Substitutions in a nanobody directed at ureidoglycolate lyase

The site on ureidoglycolate lyase from Acetobacteraceae posed a mixed chemical problem. It consisted mostly of loops, with hydrophobic side chains lying close to charged ones, so a binder had to cover nonpolar surface without burying charges that lacked partners.

Target sequence: MRSISLRAEAATAENVAPFGTLMGPTAPAPVIRSPFYGDRVALRKPGRFVADDTLEFTVATLERRPLRVVWMERHFLHTQSFFPLGGRPFLMVLAPPGDGELPVLEEARALIFDGSAGLMLHLGTWHEFPLALVDATSLIIAIRRDTARDLQHVQGNEARGPDLDKKDIAARLGVTISVDL

Starting nanobody (VHH) sequence: EVQLVESGGGVVQPGRSLRLSCAASGFTFRSYYMHWVRQAPGKGLEWIGNILLNILIYYNPSLKSLVTISRDDSTNTLYLQMNSLRAEDTAIYYCARSAEVGLYPKGPGGLAYWGKGTLVTVSS

The predicted pose of the binder on its target:
Amino acid sequence: MRSISLRAEAATAENVAPFGTLMGPTAPAPVIRSPFYGDRVALRKPGRFVADDTLEFTVATLERRPLRVVWMERHFLHTQSFFPLGGRPFLMVLAPPGDGELPVLEEARALIFDGSAGLMLHLGTWHEFPLALVDATSLIIAIRRDTARDLQHVQGNEARGPDLDKKDIAARLGVTISVDL
Amino acid sequence: EVQLVESGGGVVQPGRSLRLSCAASGFTFRSYYMHWVRQAPGKGLEWIGNILLNILIYYNPSLKSLVTISRDDSTNTLYLQMNSLRAEDTAIYYCARSAEVGLYPKGPGGLAYWGKGTLVTVSS
Repeated sequence: MRSISLRAEAATAENVAPFGTLMGPTAPAPVIRSPFYGDRVALRKPGRFVADDTLEFTVATLERRPLRVVWMERHFLHTQSFFPLGGRPFLMVLAPPGDGELPVLEEARALIFDGSAGLMLHLGTWHEFPLALVDATSLIIAIRRDTARDLQHVQGNEARGPDLDKKDIAARLGVTISVDL
Repeated sequence: EVQLVESGGGVVQPGRSLRLSCAASGFTFRSYYMHWVRQAPGKGLEWIGNILLNILIYYNPSLKSLVTISRDDSTNTLYLQMNSLRAEDTAIYYCARSAEVGLYPKGPGGLAYWGKGTLVTVSS
């Protein structure tokens, strides 16, 4: 059994870029001024949400759990997004998109989002469900409707669908994966 | 009862370094942003910075090159490292806690609990 430990890092626009887009006031995109409100409204368009079907919004409330990674999942038909409510931090464990059936764990990172910004995943980005760093942490999650439905159908400790590849990474790779704060 | 106790102040020569500590008790230390604030004689409060989980660290831009904030969540202790001290760094240095758990702040807002401060005098 191989052990892998990921050192947590504060998320930045640069270190998020292989996995997705940092969605917040410091996102690396030009300011667009409103033609109606002038300097009182500044807009940024750091990325485009992509989906082939109806979206839904989930409100998740998270309690802290052990900082261990068992599952990772990816989506091919929408750029799933996570937005903090209440300004509390959350941890994402991410691996970049790739051609294989499993994440390349050597490229995995553990990133802490400080509650000021969200994350919009690239198509194919491997991710674990967000981990709370303080109890009662809430997120809005934008997710493709049918993908959310498919996540409810567990087979062999995993879930699959046209837009869903959720795998027991720990078992498939024979590893213990943890995050050091 | 929330308690914050600063230590490590005193008289120090210009150009030297000093490390201040803040011992915290009465709350779940790791869950809160902790802050350093100083007040020079005859001046207002000047926010130095804050920290959560020894990873999310934010500084007053005017002081960023002069100080380093750290914490040890296993001992409930907050630290301020100051290097190349100057006479203008003479101040009372306060440890403070945010009002709410994990609440994101990039500045001094929402400081609910304060220590009594520790005096640092930079003098020949």

All structures were predicted, and every binding outcome was inferred from them rather than measured. Residues are numbered sequentially along each chain, not by an antibody scheme. Each round made substitutions in the parent, the best design up to that point, and was judged against it.

Round 1. R30Y replaced a CDR1 arginine that hydrogen-bonded to the backbone of target Leu133 but sat near the like charge of target Arg64. The substitution was predicted to weaken the interaction and was dropped. Tyr30 could not be placed reliably, so loss of the hydrogen bond was only a possible cause.

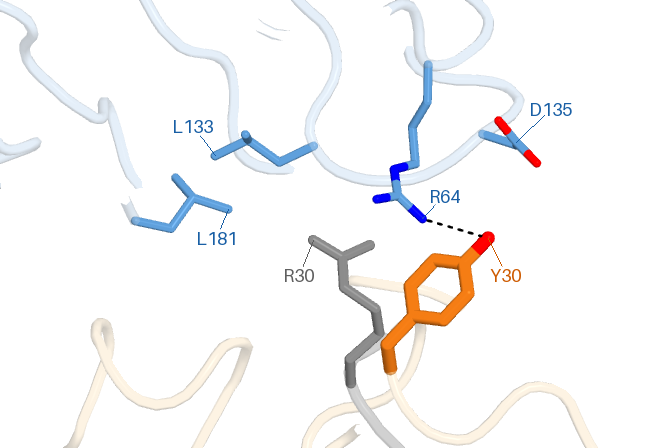
R30Y is shown near target Arg64 and Leu133, with the old side chain gray, the new one orange and target residues blue. These views use one predicted model apiece and draw its polar contacts as dashes; a bond that most other predictions lack is treated as absent in the text.

Round 2. V101P changed a CDR3 valine that rested against target Arg88 and hydrogen-bonded to it through the backbone. In silico this looked like an upgrade, and it became the parent. Pro101 kept the hydrogen bond, while binder Glu100 gained a salt bridge to Arg88 and binder Leu103 met target Gly87. Proline may have stiffened the loop in a shape that suited these neighbors.

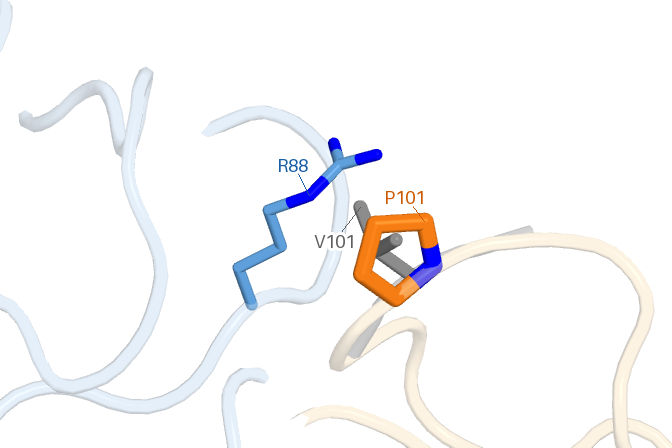
V101P is shown beside target Arg88.

Round 3. E100Y exchanged the CDR3 glutamate paired with target Arg88 for tyrosine. The variant showed reduced predicted binding and was set aside. Its pose was uncertain, but a neutral ring presumably could not stand in for the charge pair.

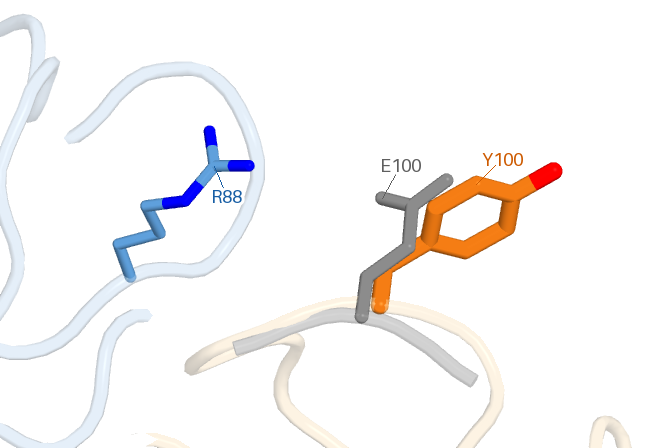
E100Y is shown beside target Arg88.

Round 4. S31Q lengthened a CDR1 serine that only grazed target Val134. The variant was expected to keep about the same affinity, and the parent stayed. Gln31 brushed target Arg64, Leu133, Val134 and Asp135, apparently too lightly to matter.

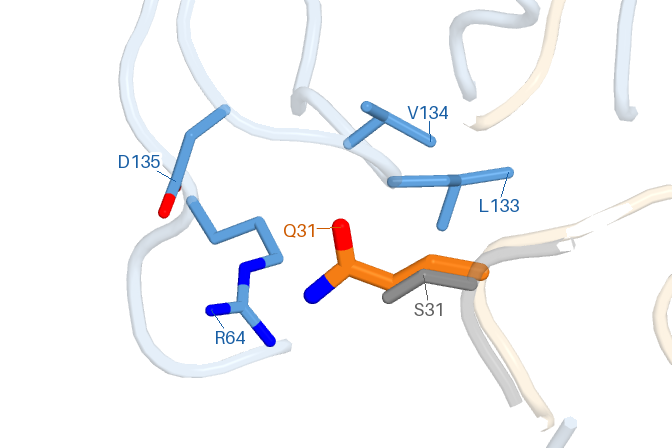
S31Q is shown with target Arg64, Leu133, Val134 and Asp135.

Round 5. I55Y replaced a CDR2 isoleucine nestled among target Glu9, Ala10, Ile112 and Leu181. With it, the complex was predicted to be far less stable, and Ile55 was retained. No dependable pose emerged; tyrosine was probably too large for this mostly nonpolar patch.

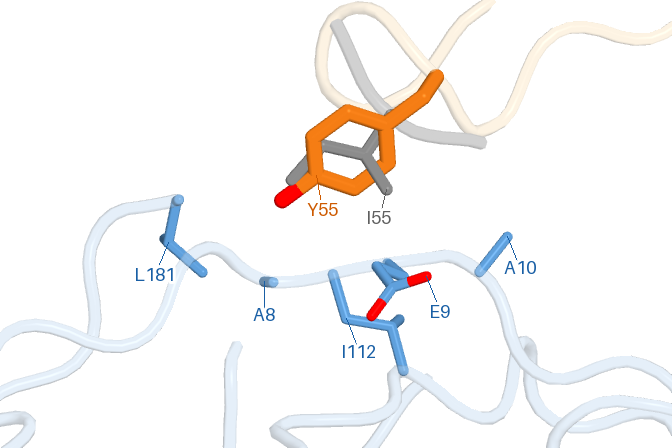
I55Y is shown with target Glu9, Ala10, Ile112 and Leu181.

Round 6. L52I swapped the CDR2 leucine lying against target Pro89 for its isomer. The change was computed to weaken the interaction greatly and was rejected. The model gave no trustworthy contacts, although branching closer to the backbone may have fitted poorly here.

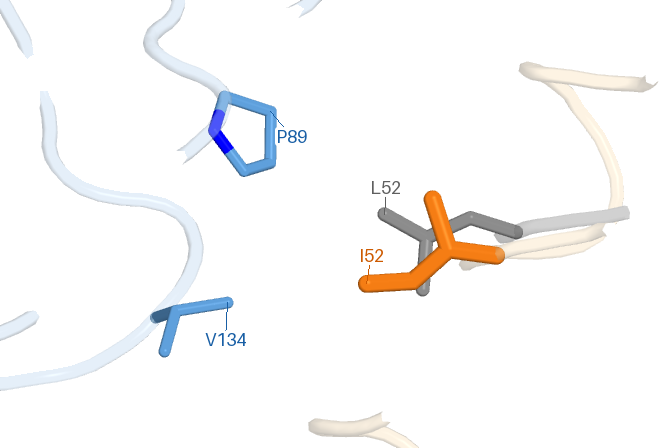
L52I is shown with target Pro89 and Val134.

Round 7. G102S added a side chain to a CDR3 glycine that skimmed target Gly87, Arg88, Pro89 and Val134. Checked computationally, it looked like a downgrade, and glycine stayed. The pose was unresolved, but the loop may have needed glycine's small size or backbone freedom.

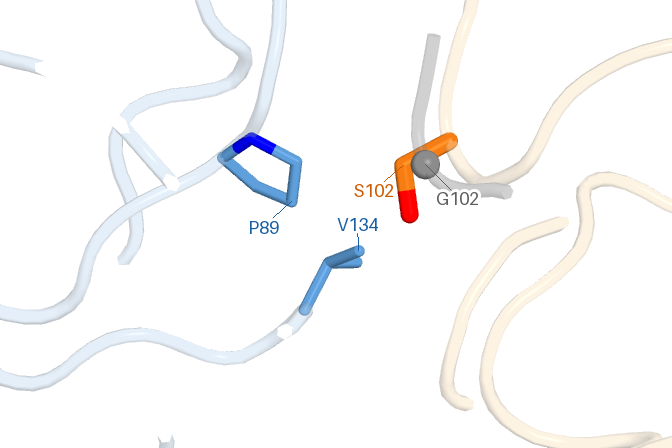
G102S is shown with target Pro89 and Val134.

Round 8. L56I altered a CDR2 leucine that contacted target Ala10, Ile112 and Asp114. The variant showed reduced binding in the model and was not kept. Ile56 still met Ile112 and Asp114 but missed Ala10, and binder Leu103 left target Gly87. Leucine's shape seemed to span the patch better.

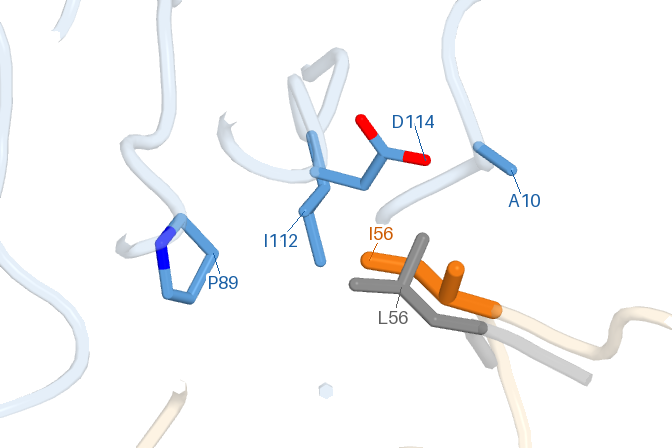
L56I is shown with target Ala10, Ile112 and Asp114.

Round 9. S31D put an acid in place of the serine at the edge of target Val134. The variant was predicted to gain affinity and became the parent. Asp31 formed a salt bridge with target Arg64 and pressed against Val134, although binder Leu52 lost contact with target Pro89. Since neutral glutamine had made little difference, the charge was the likely cause.

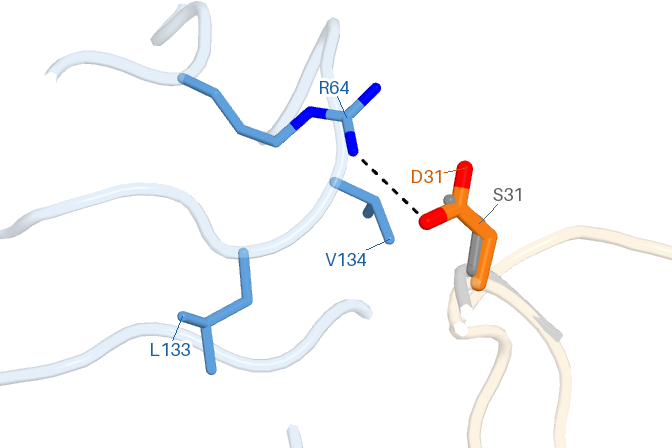
S31D is shown with target Arg64, Leu133 and Val134.

Round 10. R30E/I55V changed both the arginine bonded to the target Leu133 backbone and the isoleucine touching target Glu9, Ala10, Ile112 and Leu181. With both, the modelled complex was less stable, and neither was kept. Glu30 paired with target Arg64 and binder Leu52 regained target Pro89, but the Leu133 bond disappeared and Val55 fell short of Leu181. Either loss could have outweighed the gains.

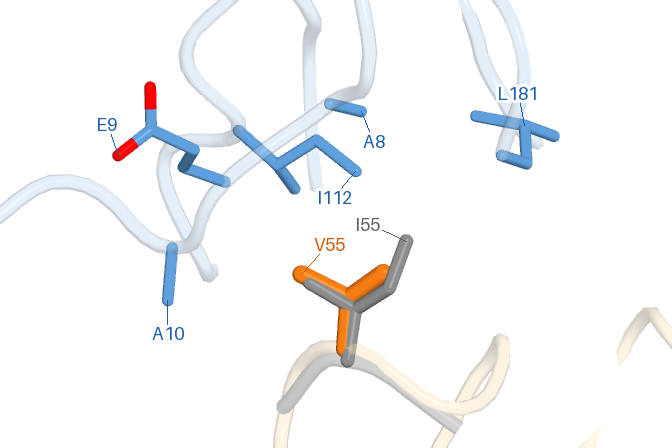
I55V is shown with target Glu9, Ala10, Ile112 and Leu181.

Round 11. Y104L replaced a CDR3 tyrosine that lay on target Asp114 and Ser116 and shared a backbone hydrogen bond with target Gly87. It was predicted to strengthen the interaction and was carried forward. Leu104 made the same contacts, which therefore did not explain the gain.

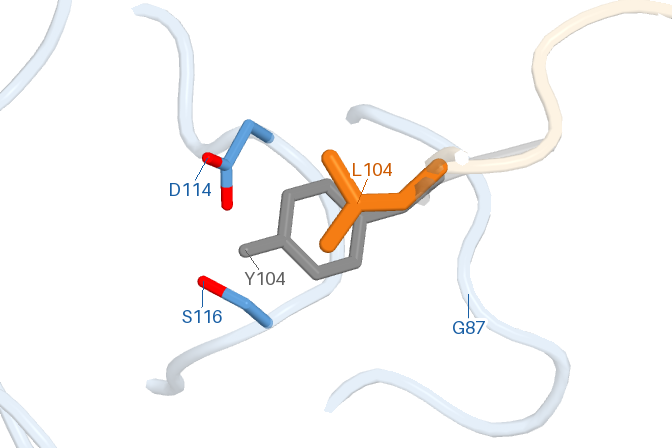
Y104L is shown with target Gly87, Asp114 and Ser116.

Round 12. L52F enlarged the leucine whose contact with target Pro89 came and went between models. In silico it looked about even, and the parent stood. Phe52 touched Pro89, but binder Glu100 lost its salt bridge, and binder Leu104 lost its bond to target Gly87 and its packing against target Asp114. The ring seemed to fit, at some cost to CDR3 contacts.

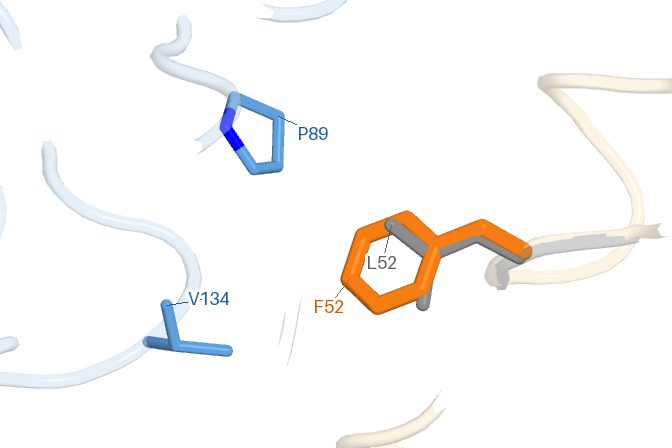
L52F is shown with target Pro89 and Val134.

Round 13. R30W replaced the arginine that lay near target Arg64 and bonded to target Leu133. The variant showed reduced predicted binding and was discarded. Trp30 leaned on target Arg64 and Leu181, but the Leu133 bond and the bridge from binder Glu100 to target Arg88 were gone. The added packing apparently did not repay these polar losses.

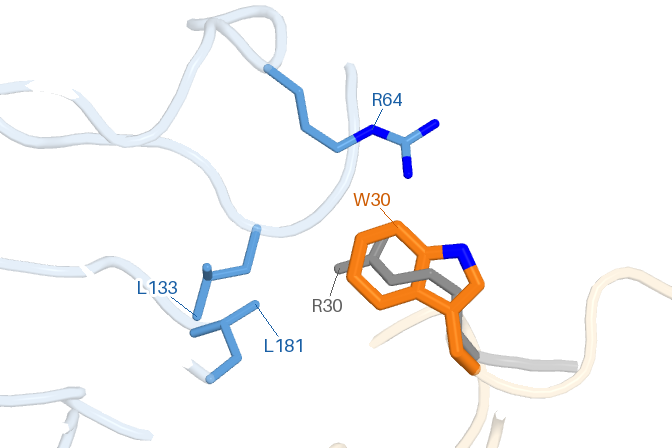
R30W is shown with target Arg64, Leu133 and Leu181.

Round 14. L52F/P105V changed the leucine beside target Pro89 and a CDR3 proline with no consistent target contact. The variant was expected to gain affinity and became the parent. Phe52 now covered target Pro89, Leu133 and Val134, and binder Pro101 also reached Val134. Binder Arg30 and Leu104 lost their hydrogen bonds, and Leu104 eased away from target Asp114. Val105 made no lasting contact, yet L52F alone had been neutral, so P105V probably acted indirectly, perhaps by letting CDR3 settle around the ring.

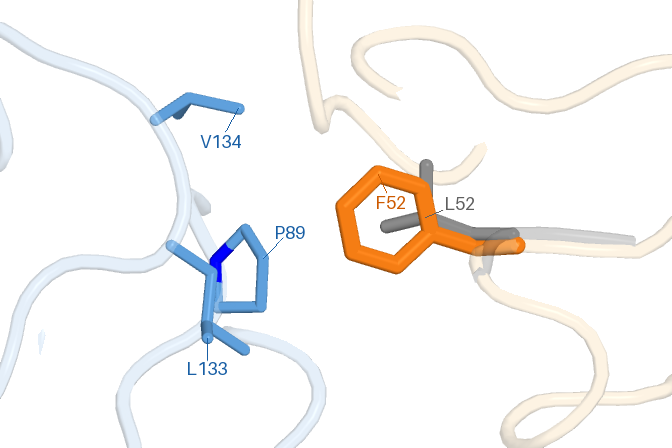
L52F is shown with target Pro89, Leu133 and Val134.

Round 15. G102W put tryptophan at the glycine in light contact with target Gly87, Arg88, Pro89 and Val134. The resulting complex was computed to be far less stable, and the parent remained. Trp102 met target Gly86 and Arg88, but binder Phe52 lost target Leu133 and Val134, and binder Glu100 lost its salt bridge. The bulk probably displaced these neighbors.

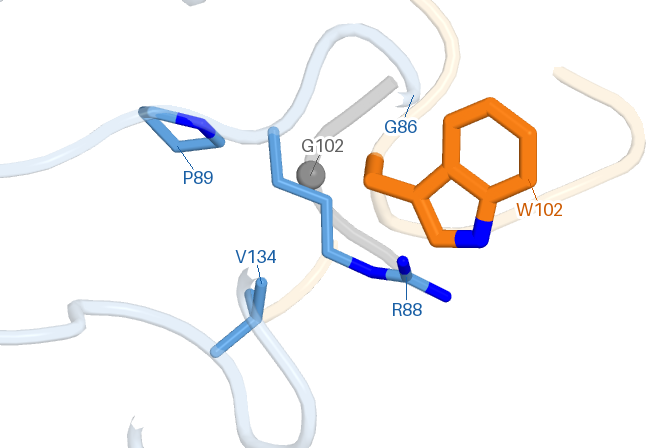
G102W is shown with target Gly86, Arg88, Pro89 and Val134.

Round 16. G102A/L104Y added a methyl group at the same glycine and restored tyrosine where leucine now only grazed target Gly87 and Asp114. By computation this was a large downgrade, and it was not adopted. Ala102 contacted target Pro89 and Val134, and Tyr104 recovered its earlier contacts, but binder Phe52 and Pro101 lost Val134 and binder Leu103 lost Gly87. Crowding by alanine would agree with rounds 7 and 15, although tyrosine had also ranked below leucine and may have contributed.

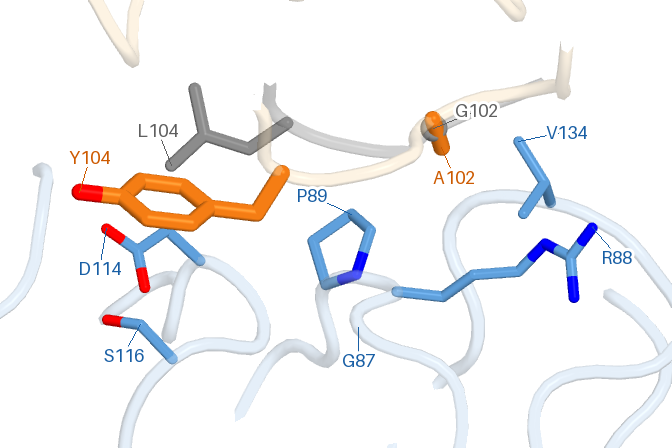
G102A/L104Y is shown with target Gly87, Pro89, Asp114, Ser116 and Val134.

The best design was that of round 14, carrying S31D/L52F/V101P/Y104L/P105V. Its predicted binding ranked far above that of the start, and its interface was modelled with confidence.

Final sequence: EVQLVESGGGVVQPGRSLRLSCAASGFTFRDYYMHWVRQAPGKGLEWIGNIFLNILIYYNPSLKSLVTISRDDSTNTLYLQMNSLRAEDTAIYYCARSAEPGLLVKGPGGLAYWGKGTLVTVSS

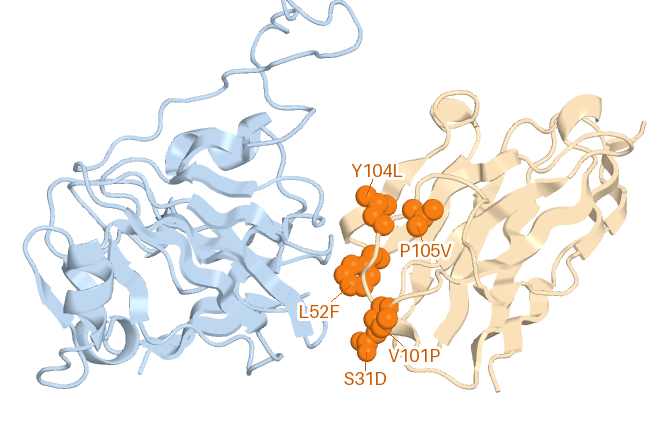
The final complex is shown with the target pale blue, the binder pale orange and side chains that differ from the start as orange spheres.

Overall, the predictions favored a hydrophobic CDR2 flanked by acids facing the target's arginines. Binder Phe52 and Leu53 together covered target Pro89, Leu133, Val134 and Leu181, while the aliphatic binder residues Ile55 and Leu56 fitted around target Ala10 and Ile112. Binder Asp31 and Glu100 paired with target Arg64 and Arg88, respectively, and binder Tyr58 hydrogen-bonded to target Asp114. In CDR3, the models preferred Pro101, Gly102 and Leu104, and Phe52 came out ahead only alongside Val105.

The predictions disfavored every side chain tried at binder position 102, tyrosine at 55 or 100, aromatic replacements for Arg30, and even the conservative change to isoleucine at 52 or 56. A new contact was not enough in itself: the favored designs matched the target's shape and charge while leaving room for neighboring residues to engage.